Engineer: The target is a BEN domain-containing protein from the spider Araneus ventricosus, and the sequence may be one domain of it. BEN domains are best known from proteins that act on DNA and chromatin.
Target sequence: MKYRDLKKKYKLSKKNKEKVETENPDLVKIGQHLHIDKHRLALCRVTDFSKYTCDLMDVVFGRENLATSVLRGIKGTSKKVLDPNYVSDIQGHVACKFNVNVSLVRATMRNKLNSASKAVKCEKMQ
The binder is a 64-residue minibinder, and this is the first baseline.
Starting binder: NEFDEEEEEEAAGGELGNLLRQYRTLRRMLRNIRRRGIDDPEFIREIRELIPELAAQIRAARAQ

The two are predicted to dock like this:
Amino acid sequence: MKYRDLKKKYKLSKKNKEKVETENPDLVKIGQHLHIDKHRLALCRVTDFSKYTCDLMDVVFGRENLATSVLRGIKGTSKKVLDPNYVSDIQGHVACKFNVNVSLVRATMRNKLNSASKAVKCEKMQ
Amino acid sequence: NEFDEEEEEEAAGGELGNLLRQYRTLRRMLRNIRRRGIDDPEFIREIRELIPELAAQIRAARAQ
Repeated sequence: MKYRDLKKKYKLSKKNKEKVETENPDLVKIGQHLHIDKHRLALCRVTDFSKYTCDLMDVVFGRENLATSVLRGIKGTSKKVLDPNYVSDIQGHVACKFNVNVSLVRATMRNKLNSASKAVKCEKMQ
Repeated sequence: NEFDEEEEEEAAGGELGNLLRQYRTLRRMLRNIRRRGIDDPEFIREIRELIPELAAQIRAARAQ
């Protein structure tokens, strides 16, 4: 068995372990890239798409990232851009789950970012 | 009028009810932006473009 063949077998075995980890029963795949803990997802309010979107963003990105990030980097300064793959996955997931316009989901996400920025500023002033 | 709108949403159900709820949510966002003085022209433009699109979808759903 050649050394290169052994390396291929090791690489394939490592890939299989990663595939098993991504099939973890505690994770739910959202869209093409996003994997979320199913218990945290279950805590998201499903009573309306706007609340669900906001709760999902907290789970995926966390409050600190939301307070310092934007959807688009057009303004080009200190703020980080949210991962566009995760943003797209959230948009498609919510639009499909609630049968709502994907552009309205995007508007909801931008509204959440504006609100998250204000909330963090209030906490710092204490 | 507010009571009539909520009753229509519940009575319509299905596609029309879903569209009416989306429209109400969008209008609420616009009111909050105006009230809070949020200076986000991309956001305002996005909302303004969505309003006529949802209104057209509501008209189409009512015509069926």
What does the site look like?

Analyst: It is mostly helical. One patch holds target residues F49, S50 and K51, with D48 in the loop beside them. The other runs from F98 through the loop residues N99 and V100, then along S103, L104, A107, T108, R110, N111, N114, S115 and K118. So it mixes greasy spots with polar groups and several positive charges. The binder meets it with its second and third helices and the loop between them. Every structure and every effect discussed here is computed, read from how a structure prediction model scores the interface, and none is measured.

Engineer: Round 1 makes four replacements: L26->M on helix 2, D40->K in the loop, and E42->V plus F43->N on helix 3. How does it fare?

Analyst: It underperforms in silico, so the baseline stays. Binder D40 and E42 both form salt bridges with target R110, and E42 also reaches target R72. Afterwards K40 rests against target N114 and V42 only grazes R110. F43 lies against target A107, R110 and N111, while N43 keeps R110 alone. M26 still covers target L104, as L26 does. A likely reason is the loss of negative charge opposite the target's arginines, though four changes at once leave no single culprit.

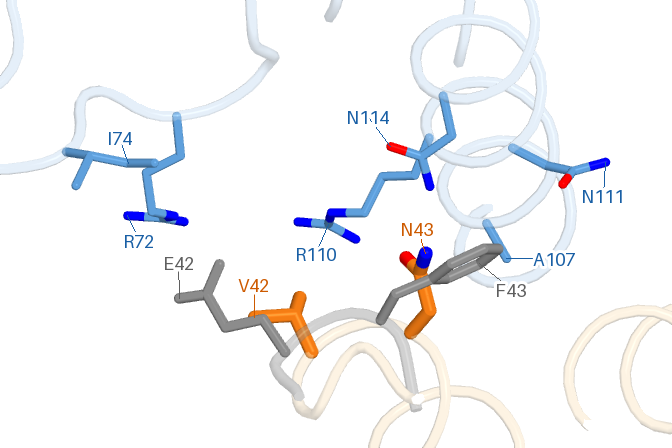
Binder replacements F43->N and E42->V near target R72, I74, A107, R110, N111 and N114, with old side chains gray, new ones orange and target residues blue. In every panel, a dashed line is a polar contact in that particular model; the text follows the consensus of the predictions, so the two can differ.

Engineer: Round 2 pairs E6->D on helix 1 with F43->N on helix 3. Better or worse?

Analyst: It comes out behind in the prediction and is dropped. Position 6 touches nothing on the target before or after. At position 43, asparagine keeps target R110 but gives up A107 and N111. The smaller, polar side chain probably covers less of the surface, but F43->N is not tested alone here.

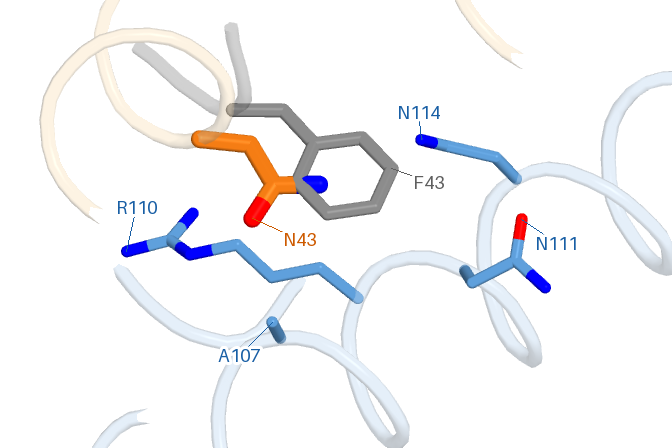
Binder replacement F43->N beside target A107, R110, N111 and N114.

Engineer: Round 3 is Q22->M + L26->I, both on helix 2. What happens?

Analyst: The pair is predicted to impair binding, and the baseline is unchanged. Q22 lies on target V100 and L104, and its side chain hydrogen-bonds to the backbone of target N101. M22 keeps the two greasy contacts and loses the hydrogen bond, which methionine is poorly suited to replace. I26 still meets target L104. Binder N32 gains a hydrogen bond to target N111, but that evidently doesn't make up the difference.

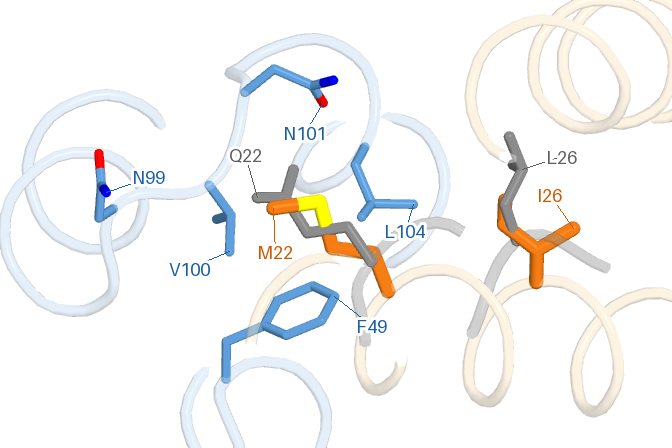
Binder replacements Q22->M and L26->I near target F49, N99, V100, N101 and L104.

Engineer: Round 4 combines Q22->S on helix 2, I38->L in the loop, and F43->L + E46->R on helix 3. And the outcome?

Analyst: Computed binding goes down sharply, so none of the four is kept. The model no longer settles on a reliable placement, which leaves no new contacts to read. At stake are Q22's contacts with target V100, L104 and N101, F43's with A107, R110 and N111, a slight touch from I38 on N114, and a salt bridge from E46 to target R106. Arginine at 46 would put positive charge near positive charge, a plausible handicap, but the set can't be untangled.

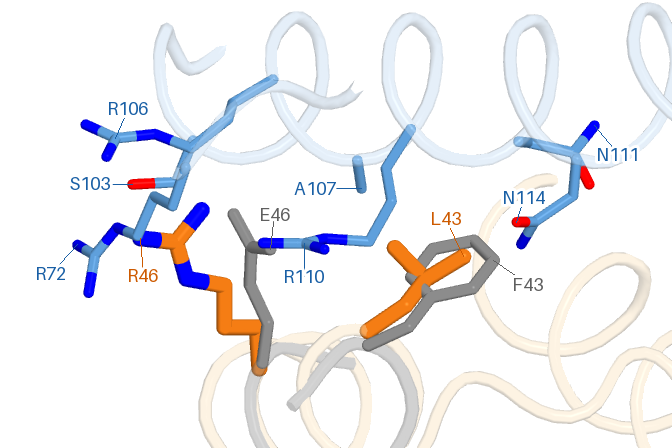
Binder replacements F43->L and E46->R laid onto the earlier design's pose, near target R72, S103, R106, A107, R110, N111 and N114.

Engineer: Round 5 tries D40->Y in the loop with F43->L, E46->Q and E53->Q on helix 3. Where does it land?

Analyst: It is predicted to be strongly deleterious, and the baseline holds. Again the binder has no dependable placement. The set removes three acidic side chains: D40, paired with target R110; E46, paired with target R106; and E53, lightly touching target N101. Losing that much negative charge against a basic surface may contribute. F43->L also appears in round 4, but neither round isolates it.

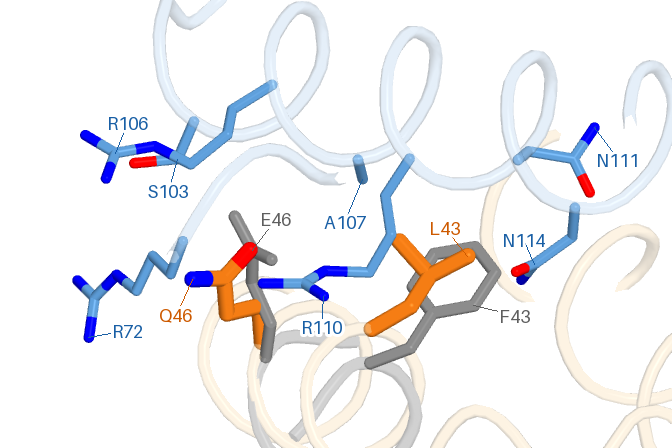
Binder replacements F43->L and E46->Q laid onto the earlier design's pose, near target R72, S103, R106, A107, R110, N111 and N114.

Engineer: Round 6 is Q22->S on helix 2 + L50->S on helix 3. Does the interface tolerate it?

Analyst: No, it falls far behind in the prediction and is rejected, with the docked arrangement lost once more. Q22 holds target V100, L104 and the N101 backbone, and L50 lies against target S103. Serine is much smaller than either original residue, so both sites probably lose coverage. Which loss matters more is unresolved.

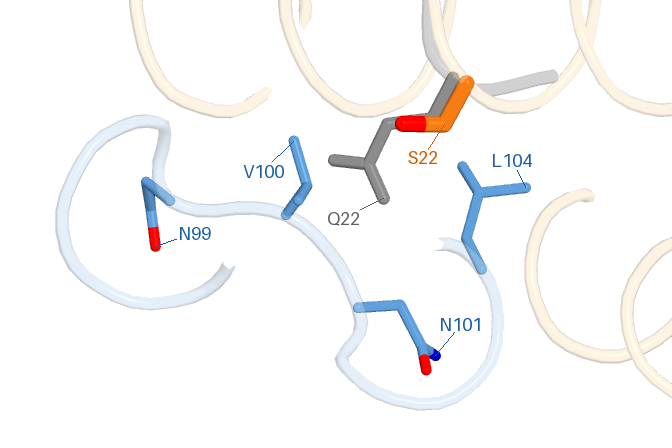
Binder replacement Q22->S laid onto the earlier design's pose, near target N99, V100, N101 and L104.

Engineer: Round 7 is a single replacement, E46->N on helix 3. What does it do?

Analyst: It is predicted to be neutral, so the baseline isn't updated. E46 forms a salt bridge with target R106, and N46 makes no lasting contact at all. That salt bridge therefore seems to add little in this design, perhaps because it sits in an exposed spot.

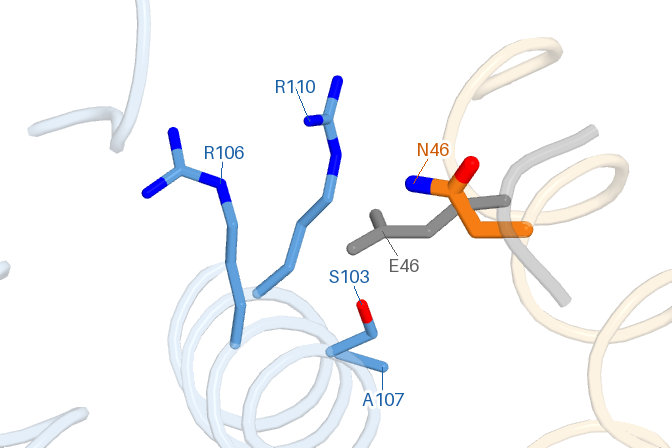
Binder replacement E46->N near target S103, R106, A107 and R110.

Engineer: Round 8 is N18->H + Q22->N, both on helix 2. Which way does it go?

Analyst: It underperforms heavily in silico, and the baseline remains. N18's side chain hydrogen-bonds to the backbone of target F98 and N99, next to where Q22 works. With both replaced, the predicted pose is unreliable. Asparagine carries the same amide group as glutamine on a shorter chain, so reach may matter at 22, but the histidine could equally be to blame.

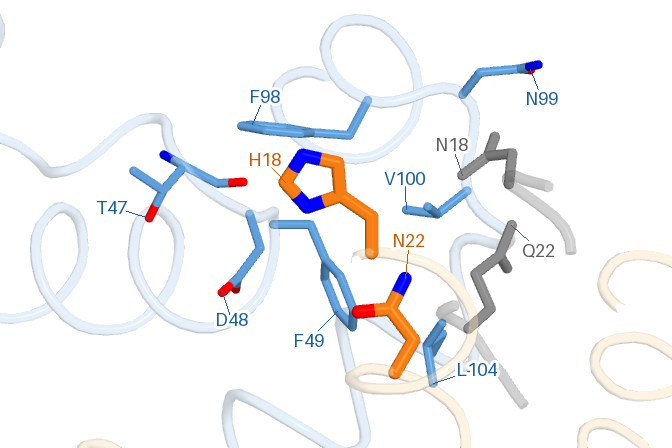
Binder replacements Q22->N and N18->H near target T47, D48, F49, F98, N99, V100 and L104.

Engineer: Round 9 is T25->V on helix 2 + P52->A on helix 3. Up or down?

Analyst: Computed binding goes up, and this pair becomes the new baseline. T25 rests on target F49, and V25 covers both F49 and S50. Position 52 has no target contact either way. Binder R36, previously just close to the like-charged K118, now makes a backbone hydrogen bond to it. Valine's greasier side chain may suit F49 better, though the credit belongs to the pair.

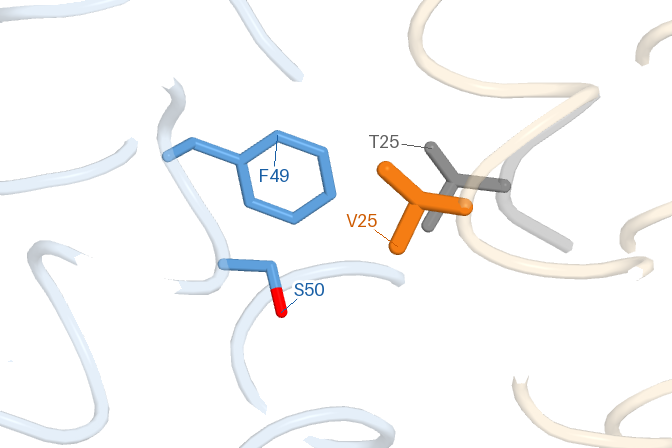
Binder replacement T25->V near target F49 and S50.

Engineer: Round 10 tests Q22->E + R36->A on helix 2, against that new baseline. What is the result?

Analyst: It is predicted to impair binding severely, and it is discarded. Q22 lies on target V100 and L104, while R36 hydrogen-bonds to target S115 and, through its backbone, to K118. The variant has no trustworthy pose. Glutamate brings a charge to a greasy contact, and alanine can't make a side-chain hydrogen bond to S115. Either could hurt.

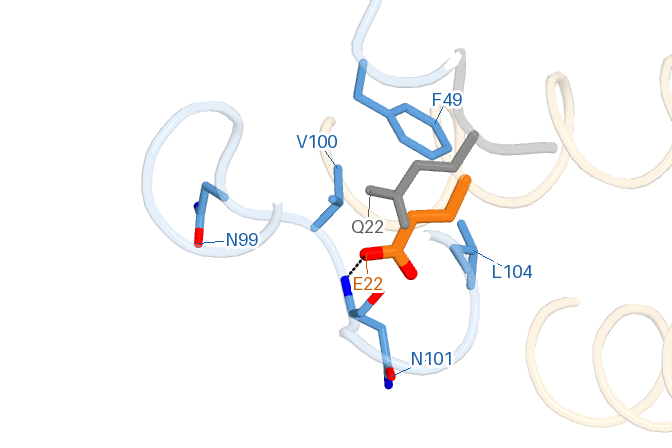
Binder replacement Q22->E near target F49, N99, V100, N101 and L104.

Engineer: Round 11 is V25->Y on helix 2 + L54->V on helix 3. How does that compare?

Analyst: It comes out behind in the prediction, and the baseline stays put. On paper Y25 does more than V25: it keeps target F49 and S50, and adds L104 and a hydrogen bond to T108. Against that, binder M29 loses T108, and V54 loses L54's faint contact with L104. The contacts don't really explain the drop, though the bulk of tyrosine may crowd M29.

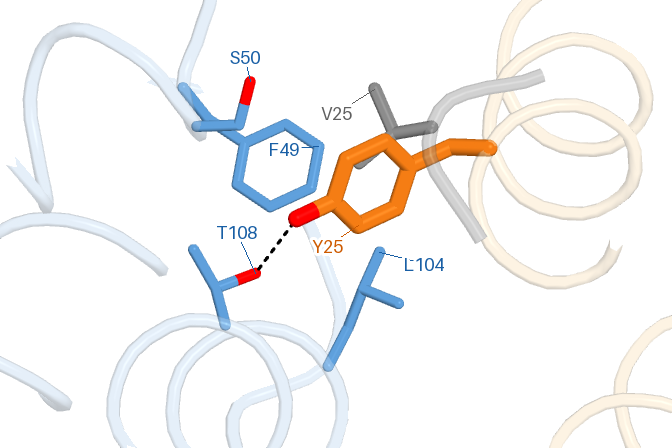
Binder replacement V25->Y near target F49, S50, L104 and T108.

Engineer: Round 12 is L26->M alone, on helix 2. What does it do here?

Analyst: It outperforms the baseline by a wide margin in silico, and it is carried forward. M26 covers target L104 just as L26 does. The differences appear nearby: V25 now reaches target D48, and binder R28 forms a salt bridge with D48, despite sitting close to the like-charged K51. M29 gives up A107. The new pairing of opposite charges is a reasonable explanation. Round 1 includes the same replacement and loses, but with three others alongside.

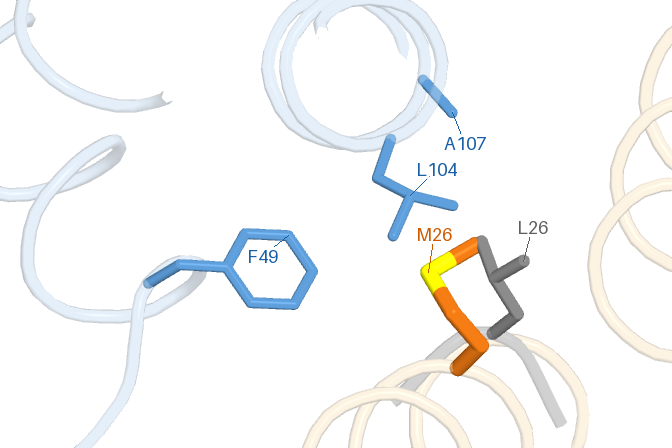
Binder replacement L26->M near target F49, L104 and A107.

Engineer: Round 13 is I33->M, further along helix 2. Any effect?

Analyst: It is predicted to be neutral, and the baseline keeps I33. Isoleucine rests against target N111, whereas methionine only brushes it. Both are greasy and of similar size, which fits the small effect.

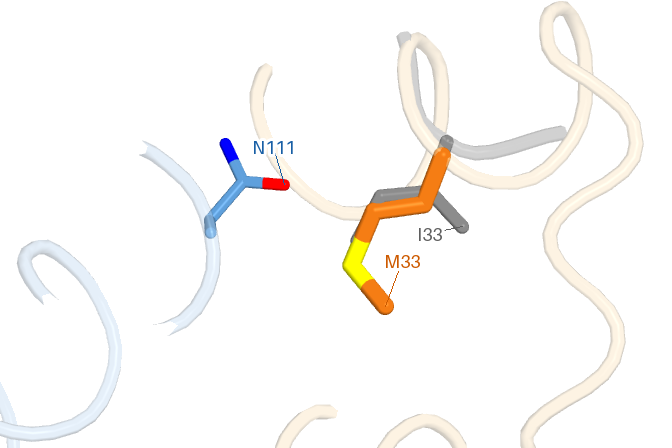
Binder replacement I33->M near target N111.

Engineer: Round 14 is M29->F, also on helix 2. Does the ring help?

Analyst: It is predicted to be deleterious, so M29 stays. F29 holds the same target residues, T108 and N111, and M26 even gains A107. But R28 trades its salt bridge with target D48 for a hydrogen bond to S50, and V25 moves from D48 to S50. The bulkier aromatic ring may be disturbing its neighbours at the cost of that charge pair.

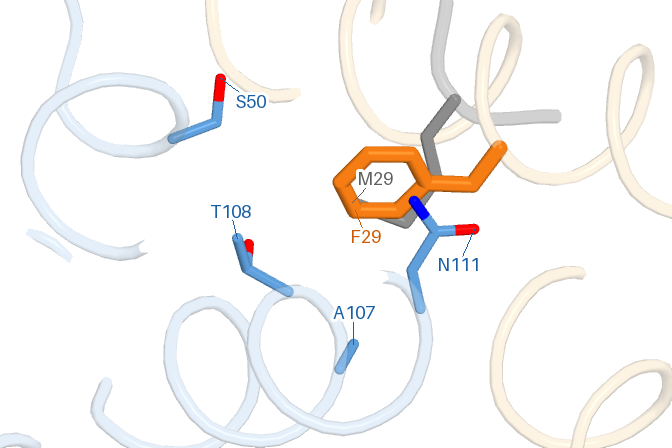
Binder replacement M29->F near target S50, A107, T108 and N111.

Engineer: Round 15 is E42->K, at the start of helix 3. What about reversing that charge?

Analyst: Computed binding barely moves, and the baseline is retained. In this design E42 only skims target R110, and K42 touches nothing. With so little contact to lose, a small effect is unsurprising.

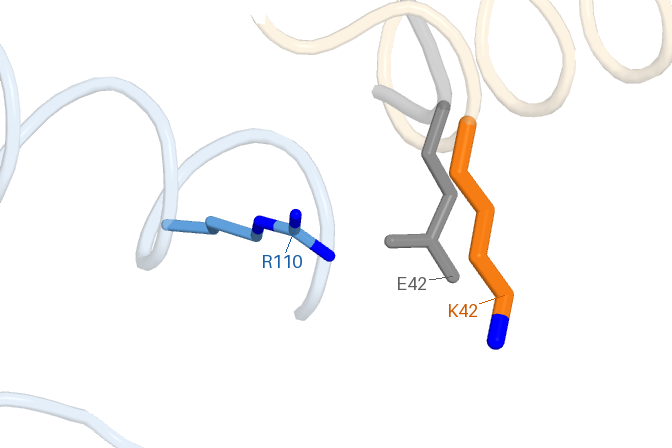
Binder replacement E42->K near target R110.

Engineer: Round 16 is E46->Y on helix 3. And this one?

Analyst: It is level with the baseline in the prediction, so nothing changes. E46 now pairs with target R110. Y46 gives that up for faint contacts with S103, R106 and A107, while binder E42 takes over the salt bridge to R110. That substitution of one acid for another may explain the even result.

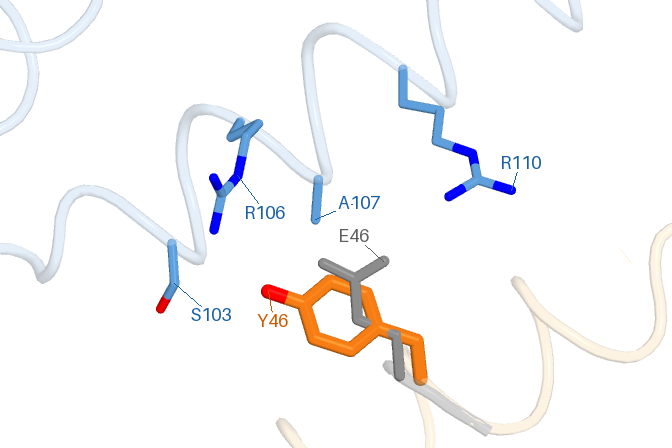
Binder replacement E46->Y near target S103, R106, A107 and R110.

Engineer: Round 17 combines R36->Q on helix 2 with F43->N, R45->A and E49->R on helix 3. Where does it come out?

Analyst: Ahead in the prediction, and all four enter the baseline. Q36 keeps the hydrogen bond to target S115 and the backbone one to K118, without R36's like charge beside K118. N43 gives up F43's contact with N111 but keeps R110, and its side chain hydrogen-bonds to the backbone of A107. A45 has no contact, as before, and R49 grazes S103. Elsewhere, M26 reaches F49, I38 meets N114, and D40 hydrogen-bonds to N114, while E46 loses R110 and L54 loses L104. Relieving the repulsion at K118 may help, but no replacement here is isolated.

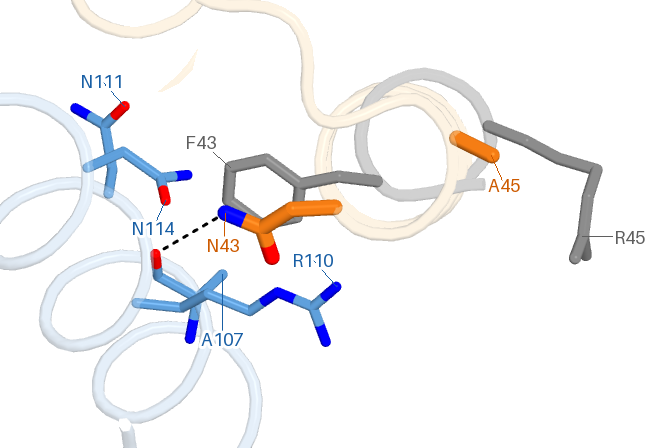
Binder replacements F43->N and R45->A near target A107, R110, N111 and N114.

Engineer: Round 18 is E46->T + R49->N on helix 3. Any change?

Analyst: None to speak of: it is predicted to be neutral and isn't adopted. E46 and R49 each touch target S103 only faintly. T46 shifts to an equally faint contact with A107, and N49 has none. Weak contacts are exchanged for weak contacts.

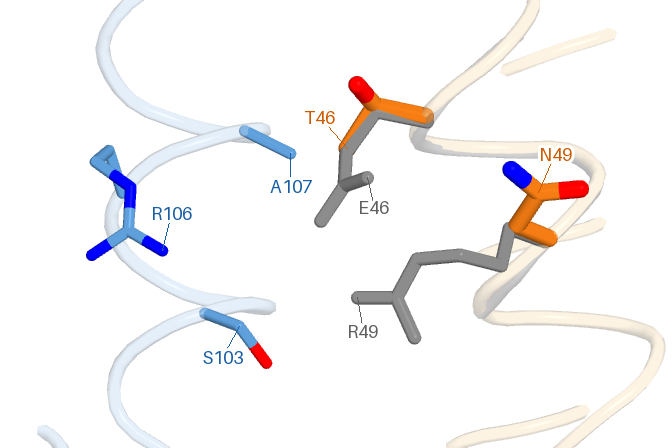
Binder replacements E46->T and R49->N near target S103, R106 and A107.

Engineer: Round 19 is V25->T, which restores the original residue on helix 2. Does it matter now?

Analyst: Computed binding is about the same, and V25 stays. Threonine keeps target F49 and loses D48. The two side chains are close in size, so either seems to fit, and round 9's gain can't safely be pinned on valine.

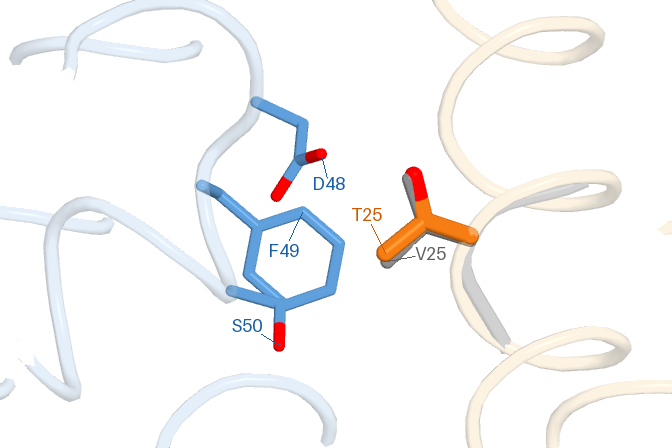
Binder replacement V25->T near target D48, F49 and S50.

Engineer: So which design is the overall best?

Analyst: The one set in round 17. It differs from the start by T25->V, L26->M, R36->Q, F43->N, R45->A, E49->R and P52->A, and it is predicted to improve binding greatly over the starting design.
Final binder: NEFDEEEEEEAAGGELGNLLRQYRVMRRMLRNIRRQGIDDPENIAEIRRLIAELAAQIRAARAQ

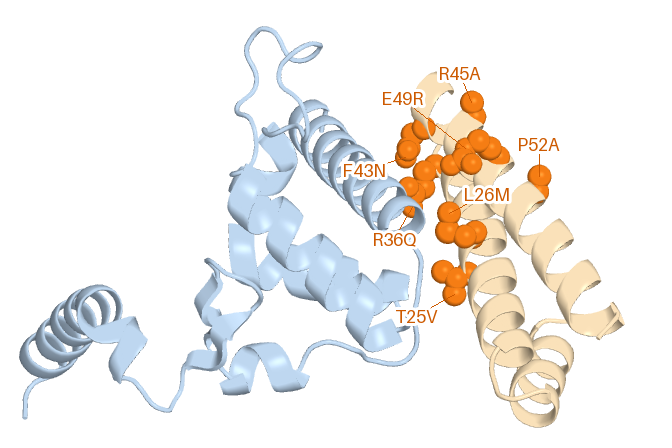
The whole final complex, with the target pale blue, the binder pale orange and the side chains that differ from the start as orange spheres.

Engineer: What does this target want from a binder?

Analyst: The predictions favor a helix 2 that does most of the work. Position 26 is the clearest case: methionine, over target F49 and L104, gives a large gain on its own. Position 29 favors flexible methionine over phenylalanine. Position 25 accepts valine or threonine, while tyrosine appears only in a losing pair. R28 is worth keeping opposite target D48.

At position 22, keep glutamine, which is long, neutral and polar. Serine, asparagine, glutamate and methionine all come out behind, though always with a partner change. N18 is best left alone too, since its side chain holds the backbone of target N99.

Near target K118, a neutral hydrogen-bonding side chain such as Q36 looks preferable to a positive one, with the doubt that it arrives in a group. Acids suit the area around target R110: D40 is replaced only in losing sets, yet E42->K alone costs nothing. L50 should probably stay greasy, against S103 and L104.

Some positions are forgiving. I33 accepts methionine, and 46 accepts asparagine or tyrosine, so neither is a promising place to seek gains. Position 43 stays open: asparagine loses in two sets and wins in another, and leucine appears only in sets that fail badly. Above all, avoid shrinking or recharging several contact residues at once.